# Side-chain replacements in an antibody Fv modelled against TonB

The target was the energy transducer TonB from Xanthocytophaga flavus.

Target sequence (residues cited without a prefix): MPEFPGGVQAMHSFFKKNLQWPSNKTDIGGVVFVNFLIKPDGSIVEPGIAKGLTPDFDAEAIRVIKLMPNWIYPENPDETQLQGMRCSLPIRFSQK

Starting Fv (heavy chain H: and light chain L:, each numbered sequentially): VH: QVQLKESGPGLVQPSQTLSLTCTVSGFSLTNYDVNWVRQATGRGLEWMGGVTYKGTTYYNSALKSRLTITRDTSKSQVFLKMHSLQSEDTATYYCARVLPPYSPSYGGIDAWGQGTTVTVSS VL: DIQMTQSPASLSASLGETVTIECRASEDLYEYLAWYQQKPGKSPQLLIYNGVLLATGVPSRFSGSGSGTQYSLKINSLQSEDVASYFCQHVDNGIVTFGGGTKLELK

Structure prediction before any mutation:
Amino acid sequence: MPEFPGGVQAMHSFFKKNLQWPSNKTDIGGVVFVNFLIKPDGSIVEPGIAKGLTPDFDAEAIRVIKLMPNWIYPENPDETQLQGMRCSLPIRFSQK
Amino acid sequence: QVQLKESGPGLVQPSQTLSLTCTVSGFSLTNYDVNWVRQATGRGLEWMGGVTYKGTTYYNSALKSRLTITRDTSKSQVFLKMHSLQSEDTATYYCARVLPPYSPSYGGIDAWGQGTTVTVSS
Amino acid sequence: DIQMTQSPASLSASLGETVTIECRASEDLYEYLAWYQQKPGKSPQLLIYNGVLLATGVPSRFSGSGSGTQYSLKINSLQSEDVASYFCQHVDNGIVTFGGGTKLELK
């Protein structure tokens, strides 16, 4: 299974650093669920919305997914992993 | 086709060591985590421990002193050994695989073995 | 250690009713929560992952909601095959925690 470089804590730090609040109109956050394909080289392609919140939050979630570093596969990938793996992630929008 | 199958003794005596084998097919142990979960009759699910695709082991702190999980990736097998058995260890024992779509480090269990019942005689 | 509390512990409902099962955690799960169905005499099966996403092959009458420390599993239009025990589950750094379970029966 591929991993974000540095694990879950590094991934949370990455989102904290890069997520922006998309609009002044909204004072209520929420969670956008994104999906994407992790290619065998660890690069991220085919970003999409698995379960959205609003168009503005959805667009910001997609923008940040495109900024992710390459993910790390195990040394000896099997045939399934050589085709890439589809992943889903929660992207939480909160006031801090 | 993904499958996990538990095997081992059905009846053991108190103070003996339990040895169970989980044989997997349709996936590689170097790519997925495998966990052991047990369930006493009429009770909830109790996570026992697991081995990651990298070979790192994690244990339920309540069981850690008497529990060892190992694997042989070339044989597609995961092993559970638990010593000092008591009647409270009577349960159905499952091995289970972590679901890849919400990998990398956190996930649900998308494939479960059928379970093997272990009775610790009184 | 994360504590996970399911409620109710048991539930009786009629065919066609909507039922809701709750899972509360002692700390933020960051939406890494799964729901399982276990029919009598069978192994558990995954229903919901990431708190809200349906697993493959799960009927749309099942839905998950929640975030942070509070999550719910909802069954719309209860069917007889939904008689089962239901468990929530979280993983933190390789450590797995299950809720205590909810047994669902028909009236």

All structures and binding changes described here were computed from predicted interfaces, and none was measured.

## H:p.Tyr53Val + H:p.Tyr106Phe + L:p.Glu31Tyr

This mutant was predicted to bind less tightly than the running best, then the starting design, and was discarded. H:Tyr53 in CDR-H2 had hydrogen-bonded to Glu3, and H:Tyr106 in CDR-H3 had rested against Val8; neither replacement held a steady contact. In CDR-L1, L:Tyr31 preserved the packing against Val31, Phe33 and Pro90 but lacked the glutamate's salt bridge to Arg92. Any of these losses could have contributed.

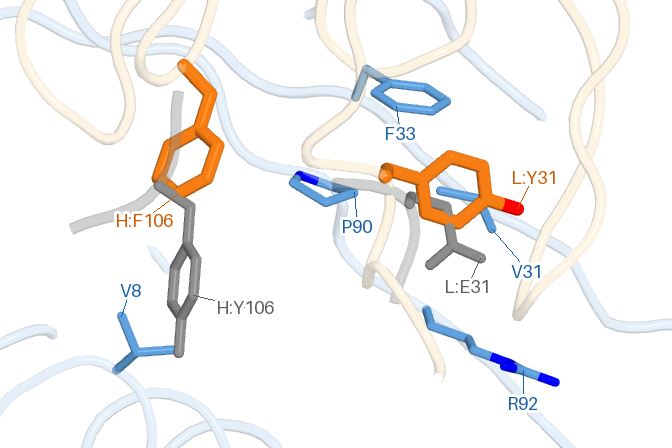
L:p.Glu31Tyr and H:p.Tyr106Phe, with old side chains in gray, new ones in orange, and target Val8, Val31, Phe33, Pro90 and Arg92 in blue. The close-ups each come from a single predicted structure, whose polar contacts are dashed; a bond that most other predictions lack is treated as absent in the text.

## H:p.Pro104Gly

Against the running best, this replacement was predicted to give a better binder, and it was carried forward. The CDR-H3 proline had lain against Glu3 and Trp71, whereas glycine only grazed Pro2, Trp71, Arg86 and Cys87. Nearby, H:Tyr102 gained packing against Met11 and His12. Removing proline's backbone constraint probably let the loop settle differently.

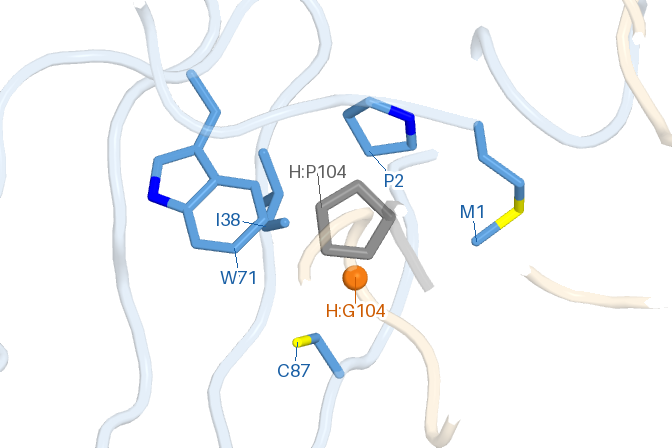
H:p.Pro104Gly near target Met1, Pro2, Ile38, Trp71 and Cys87, with the old binder laid onto the new pose.

## L:p.Glu31Tyr

In modelled binding, this mutant underperformed the running best and was dropped. Tyrosine again covered Val31, Phe33 and Pro90 without pairing with Arg92. L:Tyr32 gained a hydrogen bond to His12, while H:Tyr102 lost its hold on Met11 and His12. Made alone, the replacement suggested that an aromatic ring could not make up for the missing charge.

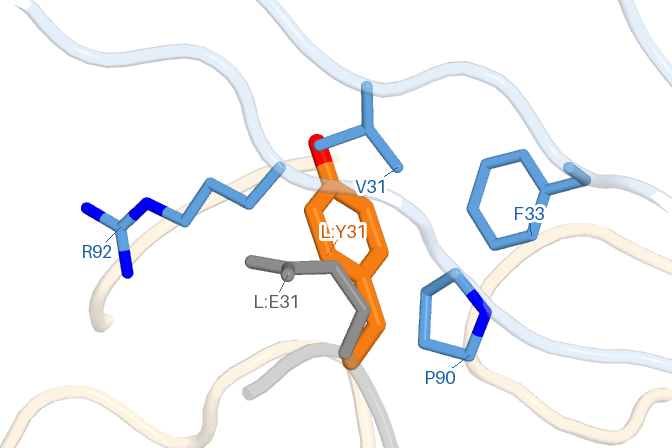
L:p.Glu31Tyr beside target Val31, Phe33, Pro90 and Arg92.

## H:p.Thr30Ile + H:p.Asn31Val + L:p.Asp28Glu

These replacements severely impaired predicted binding and were rejected. The mutant could not be placed reliably on the target, so only the former contacts offered clues. In CDR-H1, H:Thr30 had made no lasting contact, but H:Asn31 had hydrogen-bonded to Gln81 and, backbone to backbone, to Met1. Valine lacks a polar side chain, and lengthening L:Asp28 might have disturbed its salt bridge to Arg92.

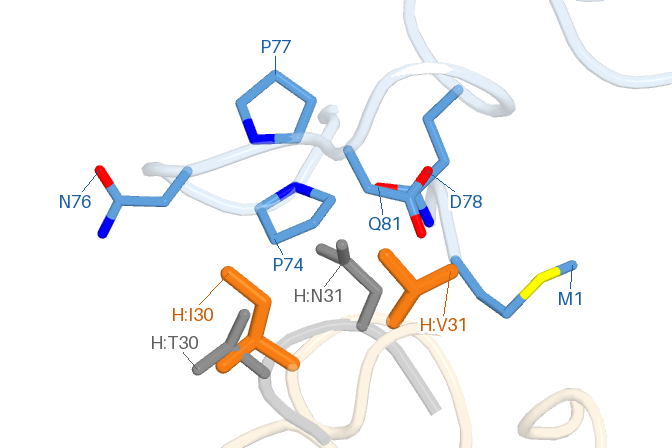
H:p.Asn31Val and H:p.Thr30Ile laid onto the earlier pose, near target Met1, Asn76, Asp78 and Gln81.

## H:p.Ser103Gly + L:p.Asp28Asn + L:p.Leu53Phe

Versus the running best, this mutant was computed to bind far worse and was set aside. Its pose was uncertain. H:Ser103 had only brushed the target, but L:Asp28 had paired with Arg92, and L:Leu53 in CDR-L2 had fitted against Phe33 and Ala50. Lost charge, added bulk and a looser CDR-H3 were all possible causes.

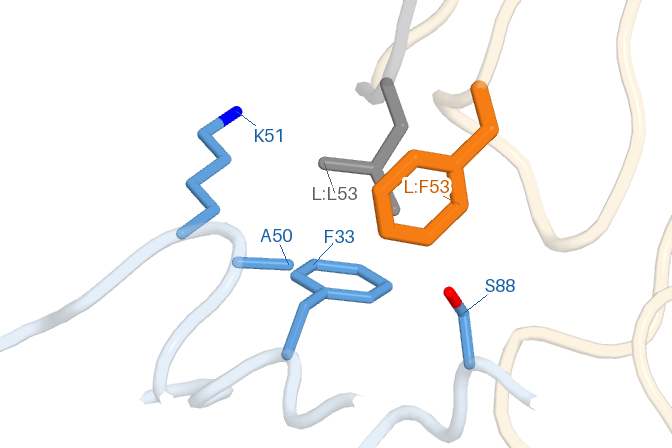
L:p.Leu53Phe beside target Phe33, Ala50, Lys51 and Ser88.

## H:p.Ser28Val + H:p.Tyr53Leu + L:p.Leu53Met

Relative to the running best, these replacements weakened the predicted interaction and were not kept. H:Val28, like the serine before it, was marginal to the interface, and L:Met53 maintained the contacts with Phe33 and Ala50. The clearest loss was the hydrogen bond from H:Tyr53 to Glu3, which leucine cannot form. New packing between H:Asn31 and Pro74 apparently did not compensate.

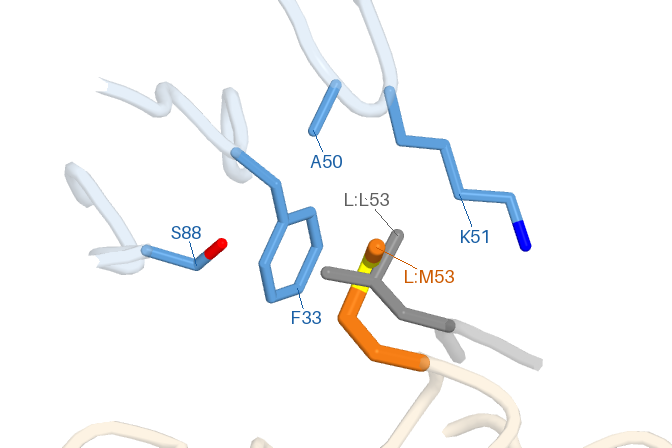
L:p.Leu53Met beside target Phe33, Ala50, Lys51 and Ser88.

## H:p.Pro101Met + H:p.Ser103Phe + H:p.Gly104Thr

This CDR-H3 mutant was expected to bind more tightly and became the running best. Where serine had scarcely reached the target, H:Phe103 nestled against Met1, Pro2, Met85 and Cys87, a largely nonpolar surface suited to its ring. H:Met101 and H:Thr104 made no steady contacts. H:Tyr32 gained a hydrogen bond to Asp78, while H:Asn31 lost its backbone bond to Met1. Burial of the ring was a plausible explanation, although it was not tested alone.

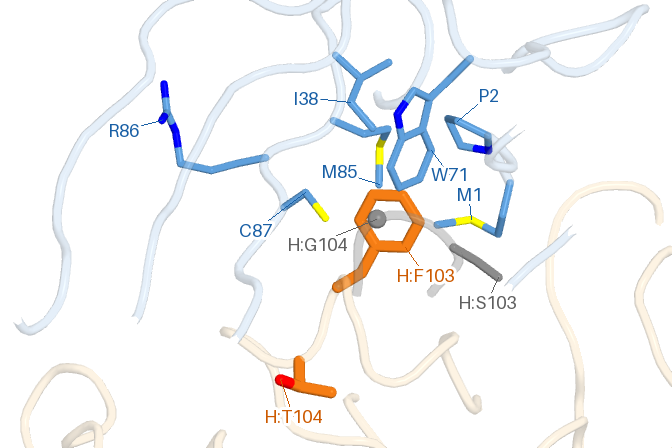
H:p.Ser103Phe and H:p.Gly104Thr near target Met1, Pro2, Met85 and Cys87, with the old binder laid onto the new pose.

## H:p.Phe103Tyr + L:p.Glu31Arg + L:p.Asn50Arg

This combination was predicted to leave a much poorer binder and was abandoned. No dependable complex emerged. L:Arg31 put a positive charge where glutamate had paired with Arg92, inviting repulsion. L:Arg50 displaced a compact asparagine that had touched Phe33 and hydrogen-bonded to Ser88, and H:Tyr103 added a hydroxyl to a ring in nonpolar surroundings. Their effects could not be separated.

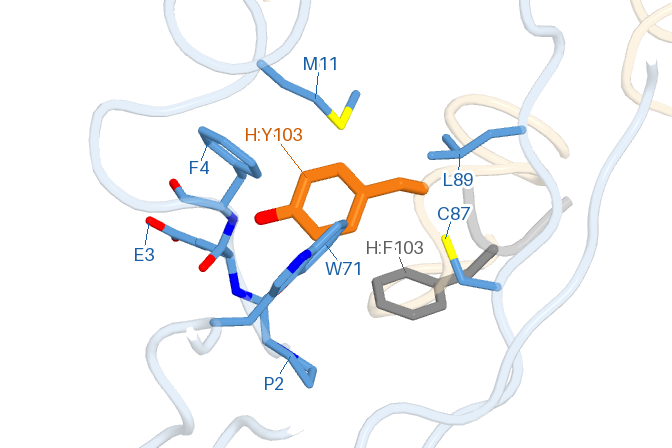
H:p.Phe103Tyr laid onto the earlier pose, near target Pro2, Phe4, Met11, Trp71 and Cys87.

## H:p.Tyr32Lys

The mutant's modelled binding fell short of the running best, so tyrosine stayed. That CDR-H1 residue had packed against Met1 and Asp78 and hydrogen-bonded to the latter. Lysine kept the Met1 contact and formed a salt bridge with Asp78, while H:Tyr53 gained contact with Pro74. The ion pair perhaps failed to repay the cost of desolvating a flexible, charged side chain and giving up the ring.

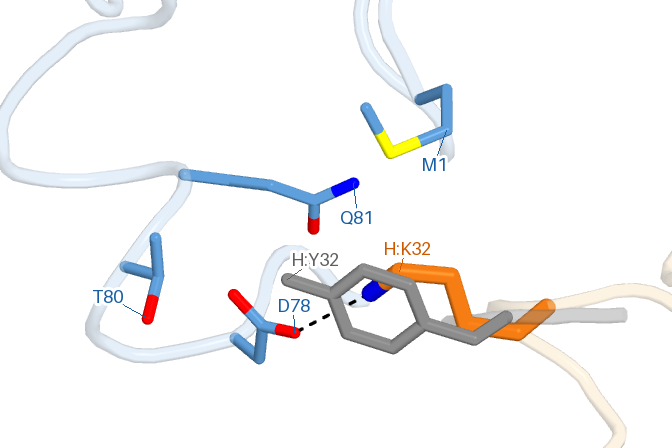
H:p.Tyr32Lys beside target Met1, Asp78, Thr80 and Gln81.

## H:p.Asn31Leu + H:p.Tyr32Arg + L:p.Leu53Lys

When introduced together, these replacements greatly impaired computed binding, and none was retained. The binding geometry was unresolved. Leucine could not reproduce the side-chain hydrogen bonding of H:Asn31, which had engaged Gln81 and the Asn76 backbone. H:Tyr32 again gave way to a cation, and L:Lys53 brought charge to a position that had lain against Phe33, Ala50 and Lys51. Each was a plausible mismatch.

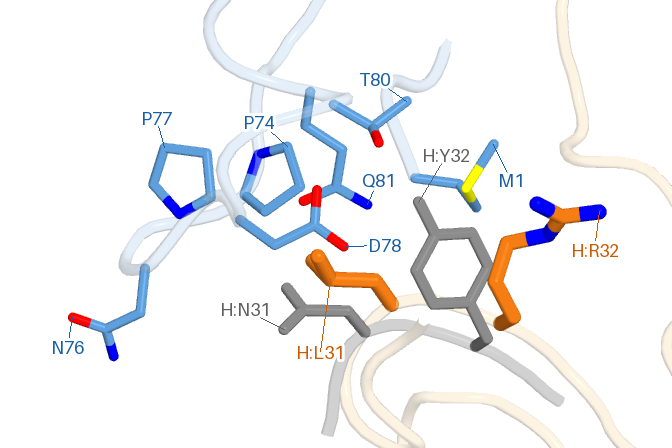
H:p.Asn31Leu and H:p.Tyr32Arg laid onto the earlier pose, near target Met1, Asn76, Asp78 and Gln81.

## H:p.Phe103Ile + L:p.Asn50Phe + L:p.Leu53Ile

Versus the running best, this mutant bound worse in the prediction and was discarded. H:Ile103 left the phenylalanine's site for Val8, Met11 and Leu89. L:Phe50 spread over Phe33, Ser88, Leu89 and Pro90 but gave up the hydrogen bond to Ser88. L:Ile53 reached only Phe33, and H:Tyr102 and L:Tyr30 also lost contacts. Shape and hydrogen bonding seemed to matter more than hydrophobicity alone.

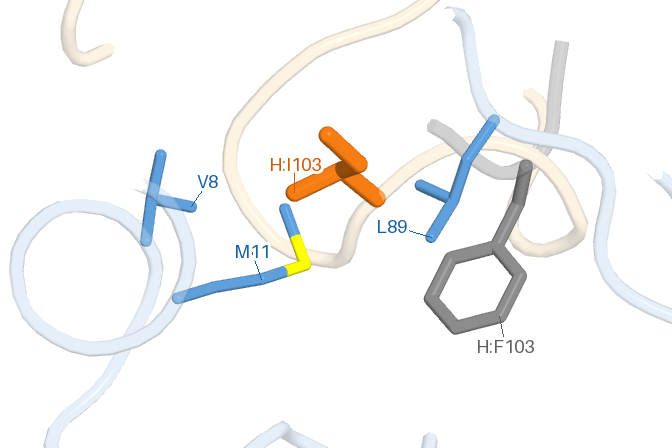
H:p.Phe103Ile near target Val8, Met11 and Leu89, with the old binder laid onto the new pose.

## H:p.Tyr53Phe + L:p.Asp28Asn + L:p.Tyr49Val

These replacements made the predicted interaction far weaker and were rejected. No pose could be trusted. The first two preserved shape but removed, respectively, the hydroxyl that bonded to Glu3 and the charge that paired with Arg92. L:Tyr49, a framework residue, had merely skimmed Ser88, though it might have supported neighboring loops.

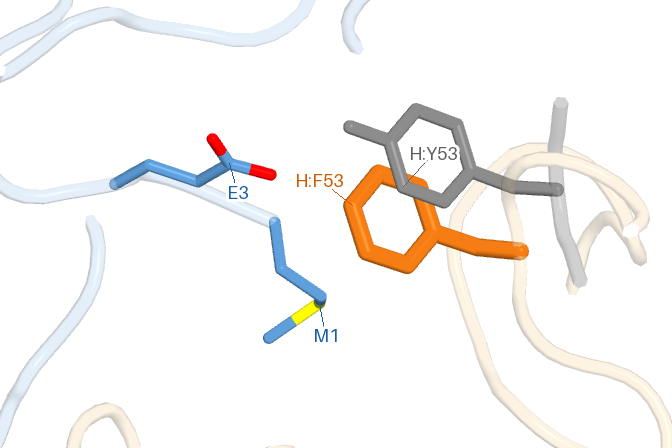
H:p.Tyr53Phe beside target Met1 and Glu3.

## H:p.Thr56Ser + H:p.Tyr102Gly + H:p.Gly108Asp

This mutant was predicted to bind more tightly than the running best and took its place. H:Gly102 surrendered the tyrosine's packing against Val8, Trp71, Cys87 and Leu89 but kept the backbone hydrogen bond with Ser88. H:Met101 now reached Val8, H:Tyr53 leaned against Glu3, and H:Asn31 regained its backbone bond to Met1. H:Phe103 left Met85 and lay against Ile38 and Trp71 as well as Met1, Pro2 and Cys87. Removing a ring may have let the loop seat better, although H:Ser56 and H:Asp108, which had no steady target contact, could have acted indirectly.

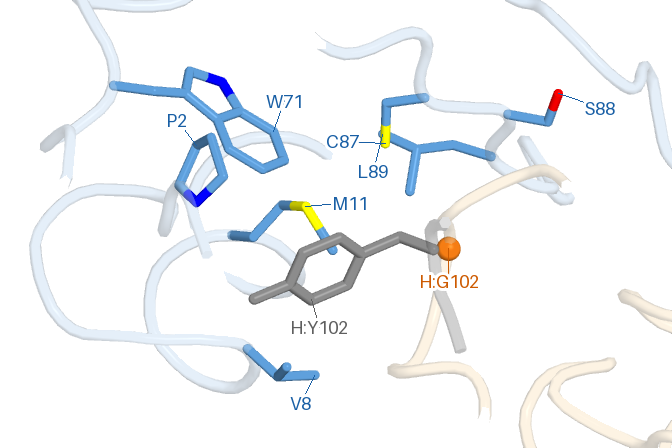
H:p.Tyr102Gly among target Val8, Trp71, Cys87, Ser88 and Leu89.

## H:p.Gly102Lys

Against the running best, this single replacement was predicted to give a far poorer binder, and glycine was kept. Lysine lay against Glu3, and the backbone bond to Ser88 disappeared. H:Asn31 and H:Tyr32 lost contacts with Met1, and H:Tyr53 its packing on Glu3. Since tyrosine had supported the Ser88 bond, size alone was an unlikely cause; the charge may have suited these nonpolar surroundings poorly.

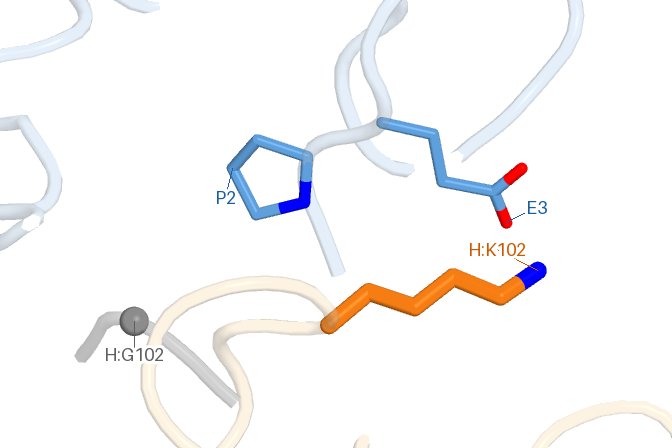
H:p.Gly102Lys near target Pro2 and Glu3, with the old binder laid onto the new pose.

## H:p.Gly102Tyr + H:p.Phe103Ser + H:p.Asp108Trp

In computed binding, this mutant greatly underperformed the running best and was dropped. H:Tyr102 touched Cys87 and Leu89 and hydrogen-bonded to the Ser88 backbone, but H:Ser103 vacated the phenylalanine's site, and H:Trp108 found no stable partner. H:Met101 lost Val8, and H:Thr104 lost a backbone bond that it had acquired with Arg86. A ring at H:102 apparently could not substitute for one at H:103.

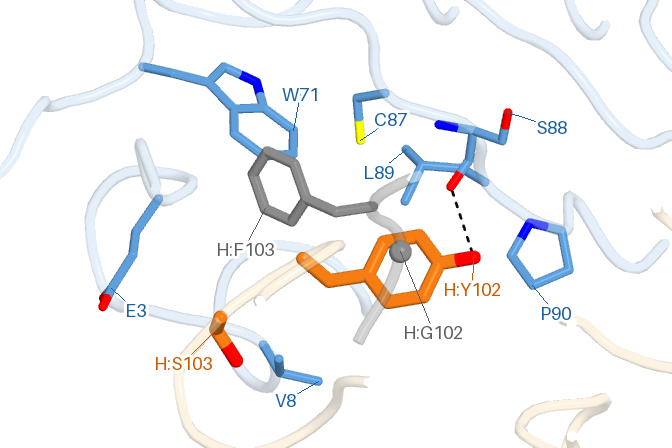
H:p.Gly102Tyr and H:p.Phe103Ser near target Trp71, Cys87, Ser88 and Leu89.

## H:p.Tyr53Ser + H:p.Phe103Ser + L:p.Tyr32Phe

These replacements sharply impaired predicted binding and were set aside. L:Phe32 still covered Pro90, but H:Ser53 no longer held Glu3, presumably being too short. H:Ser103 made only glancing contacts, while H:Thr104 and H:Tyr106 lost their grip on Arg86. The recurring loss at H:Thr104 suggested that the phenylalanine also helped position its neighbors.

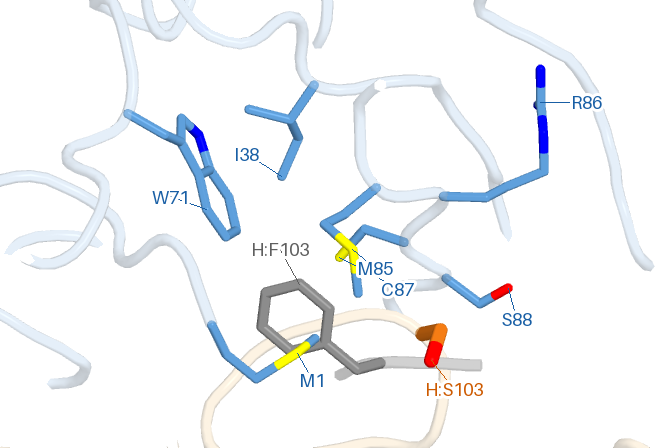
H:p.Phe103Ser among target Met1, Ile38, Trp71, Arg86 and Cys87.

## H:p.Thr104Asp + L:p.Asp28Trp + L:p.Glu31Tyr

Versus the running best, this mutant was expected to bind far worse and was rejected. It gave no credible pose. Both light-chain acids that had paired with Arg92 became neutral aromatics. H:Thr104 had hydrogen-bonded to the Arg86 backbone and rested against Ser88, a setting that might have accommodated a carboxylate poorly.

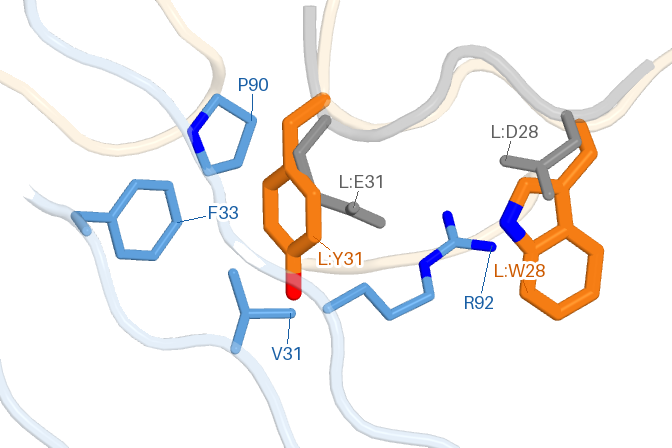
L:p.Glu31Tyr and L:p.Asp28Trp laid onto the earlier pose, near target Val31, Phe33, Pro90 and Arg92.

## What the predictions favored

The best design carried H:p.Thr56Ser + H:p.Pro101Met + H:p.Tyr102Gly + H:p.Ser103Phe + H:p.Pro104Thr + H:p.Gly108Asp, with the light chain unchanged. Its interface was modelled with confidence, and it was predicted to bind far better than the starting Fv.

Final sequence: VH: QVQLKESGPGLVQPSQTLSLTCTVSGFSLTNYDVNWVRQATGRGLEWMGGVTYKGSTYYNSALKSRLTITRDTSKSQVFLKMHSLQSEDTATYYCARVLPMGFTSYGDIDAWGQGTTVTVSS VL: DIQMTQSPASLSASLGETVTIECRASEDLYEYLAWYQQKPGKSPQLLIYNGVLLATGVPSRFSGSGSGTQYSLKINSLQSEDVASYFCQHVDNGIVTFGGGTKLELK

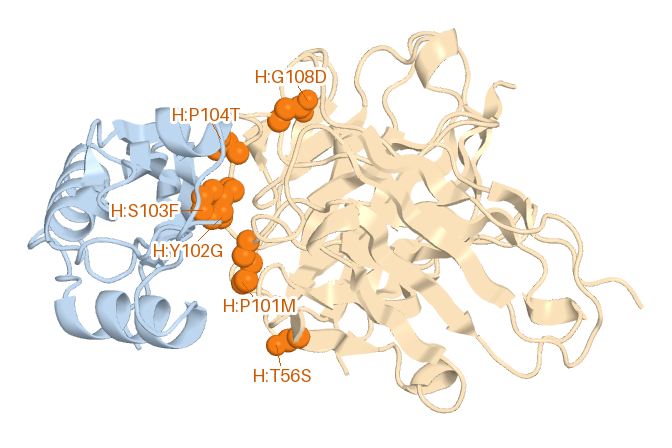
The final complex, with the target in pale blue, the binder in pale orange, and side chains that differ from the start as orange spheres.

In CDR-H3, the predictions favored phenylalanine at H:103, against Met1, Pro2, Ile38, Trp71 and Cys87. It was flanked by glycine at H:102 and threonine at H:104, which paired backbone to backbone with the target strand at Ser88 and Arg86, while methionine at H:101 covered Val8.

Around this core, they favored acids at L:28 and L:31 for Arg92, and tyrosine at H:53, alongside H:Lys54, for Glu3. Asparagine at H:31 and tyrosine at H:32 suited the surface around Met1 and Gln81. Beside Phe33, asparagine at L:50 and leucine at L:53 were preferred.

The clearest things to avoid, each tested alone, were lysine at H:102 or H:32 and tyrosine in place of L:Glu31. Mutants that shrank H:Phe103, removed H:Tyr53 or neutralized L:Asp28 were also consistently predicted to bind worse, though always in company with other replacements.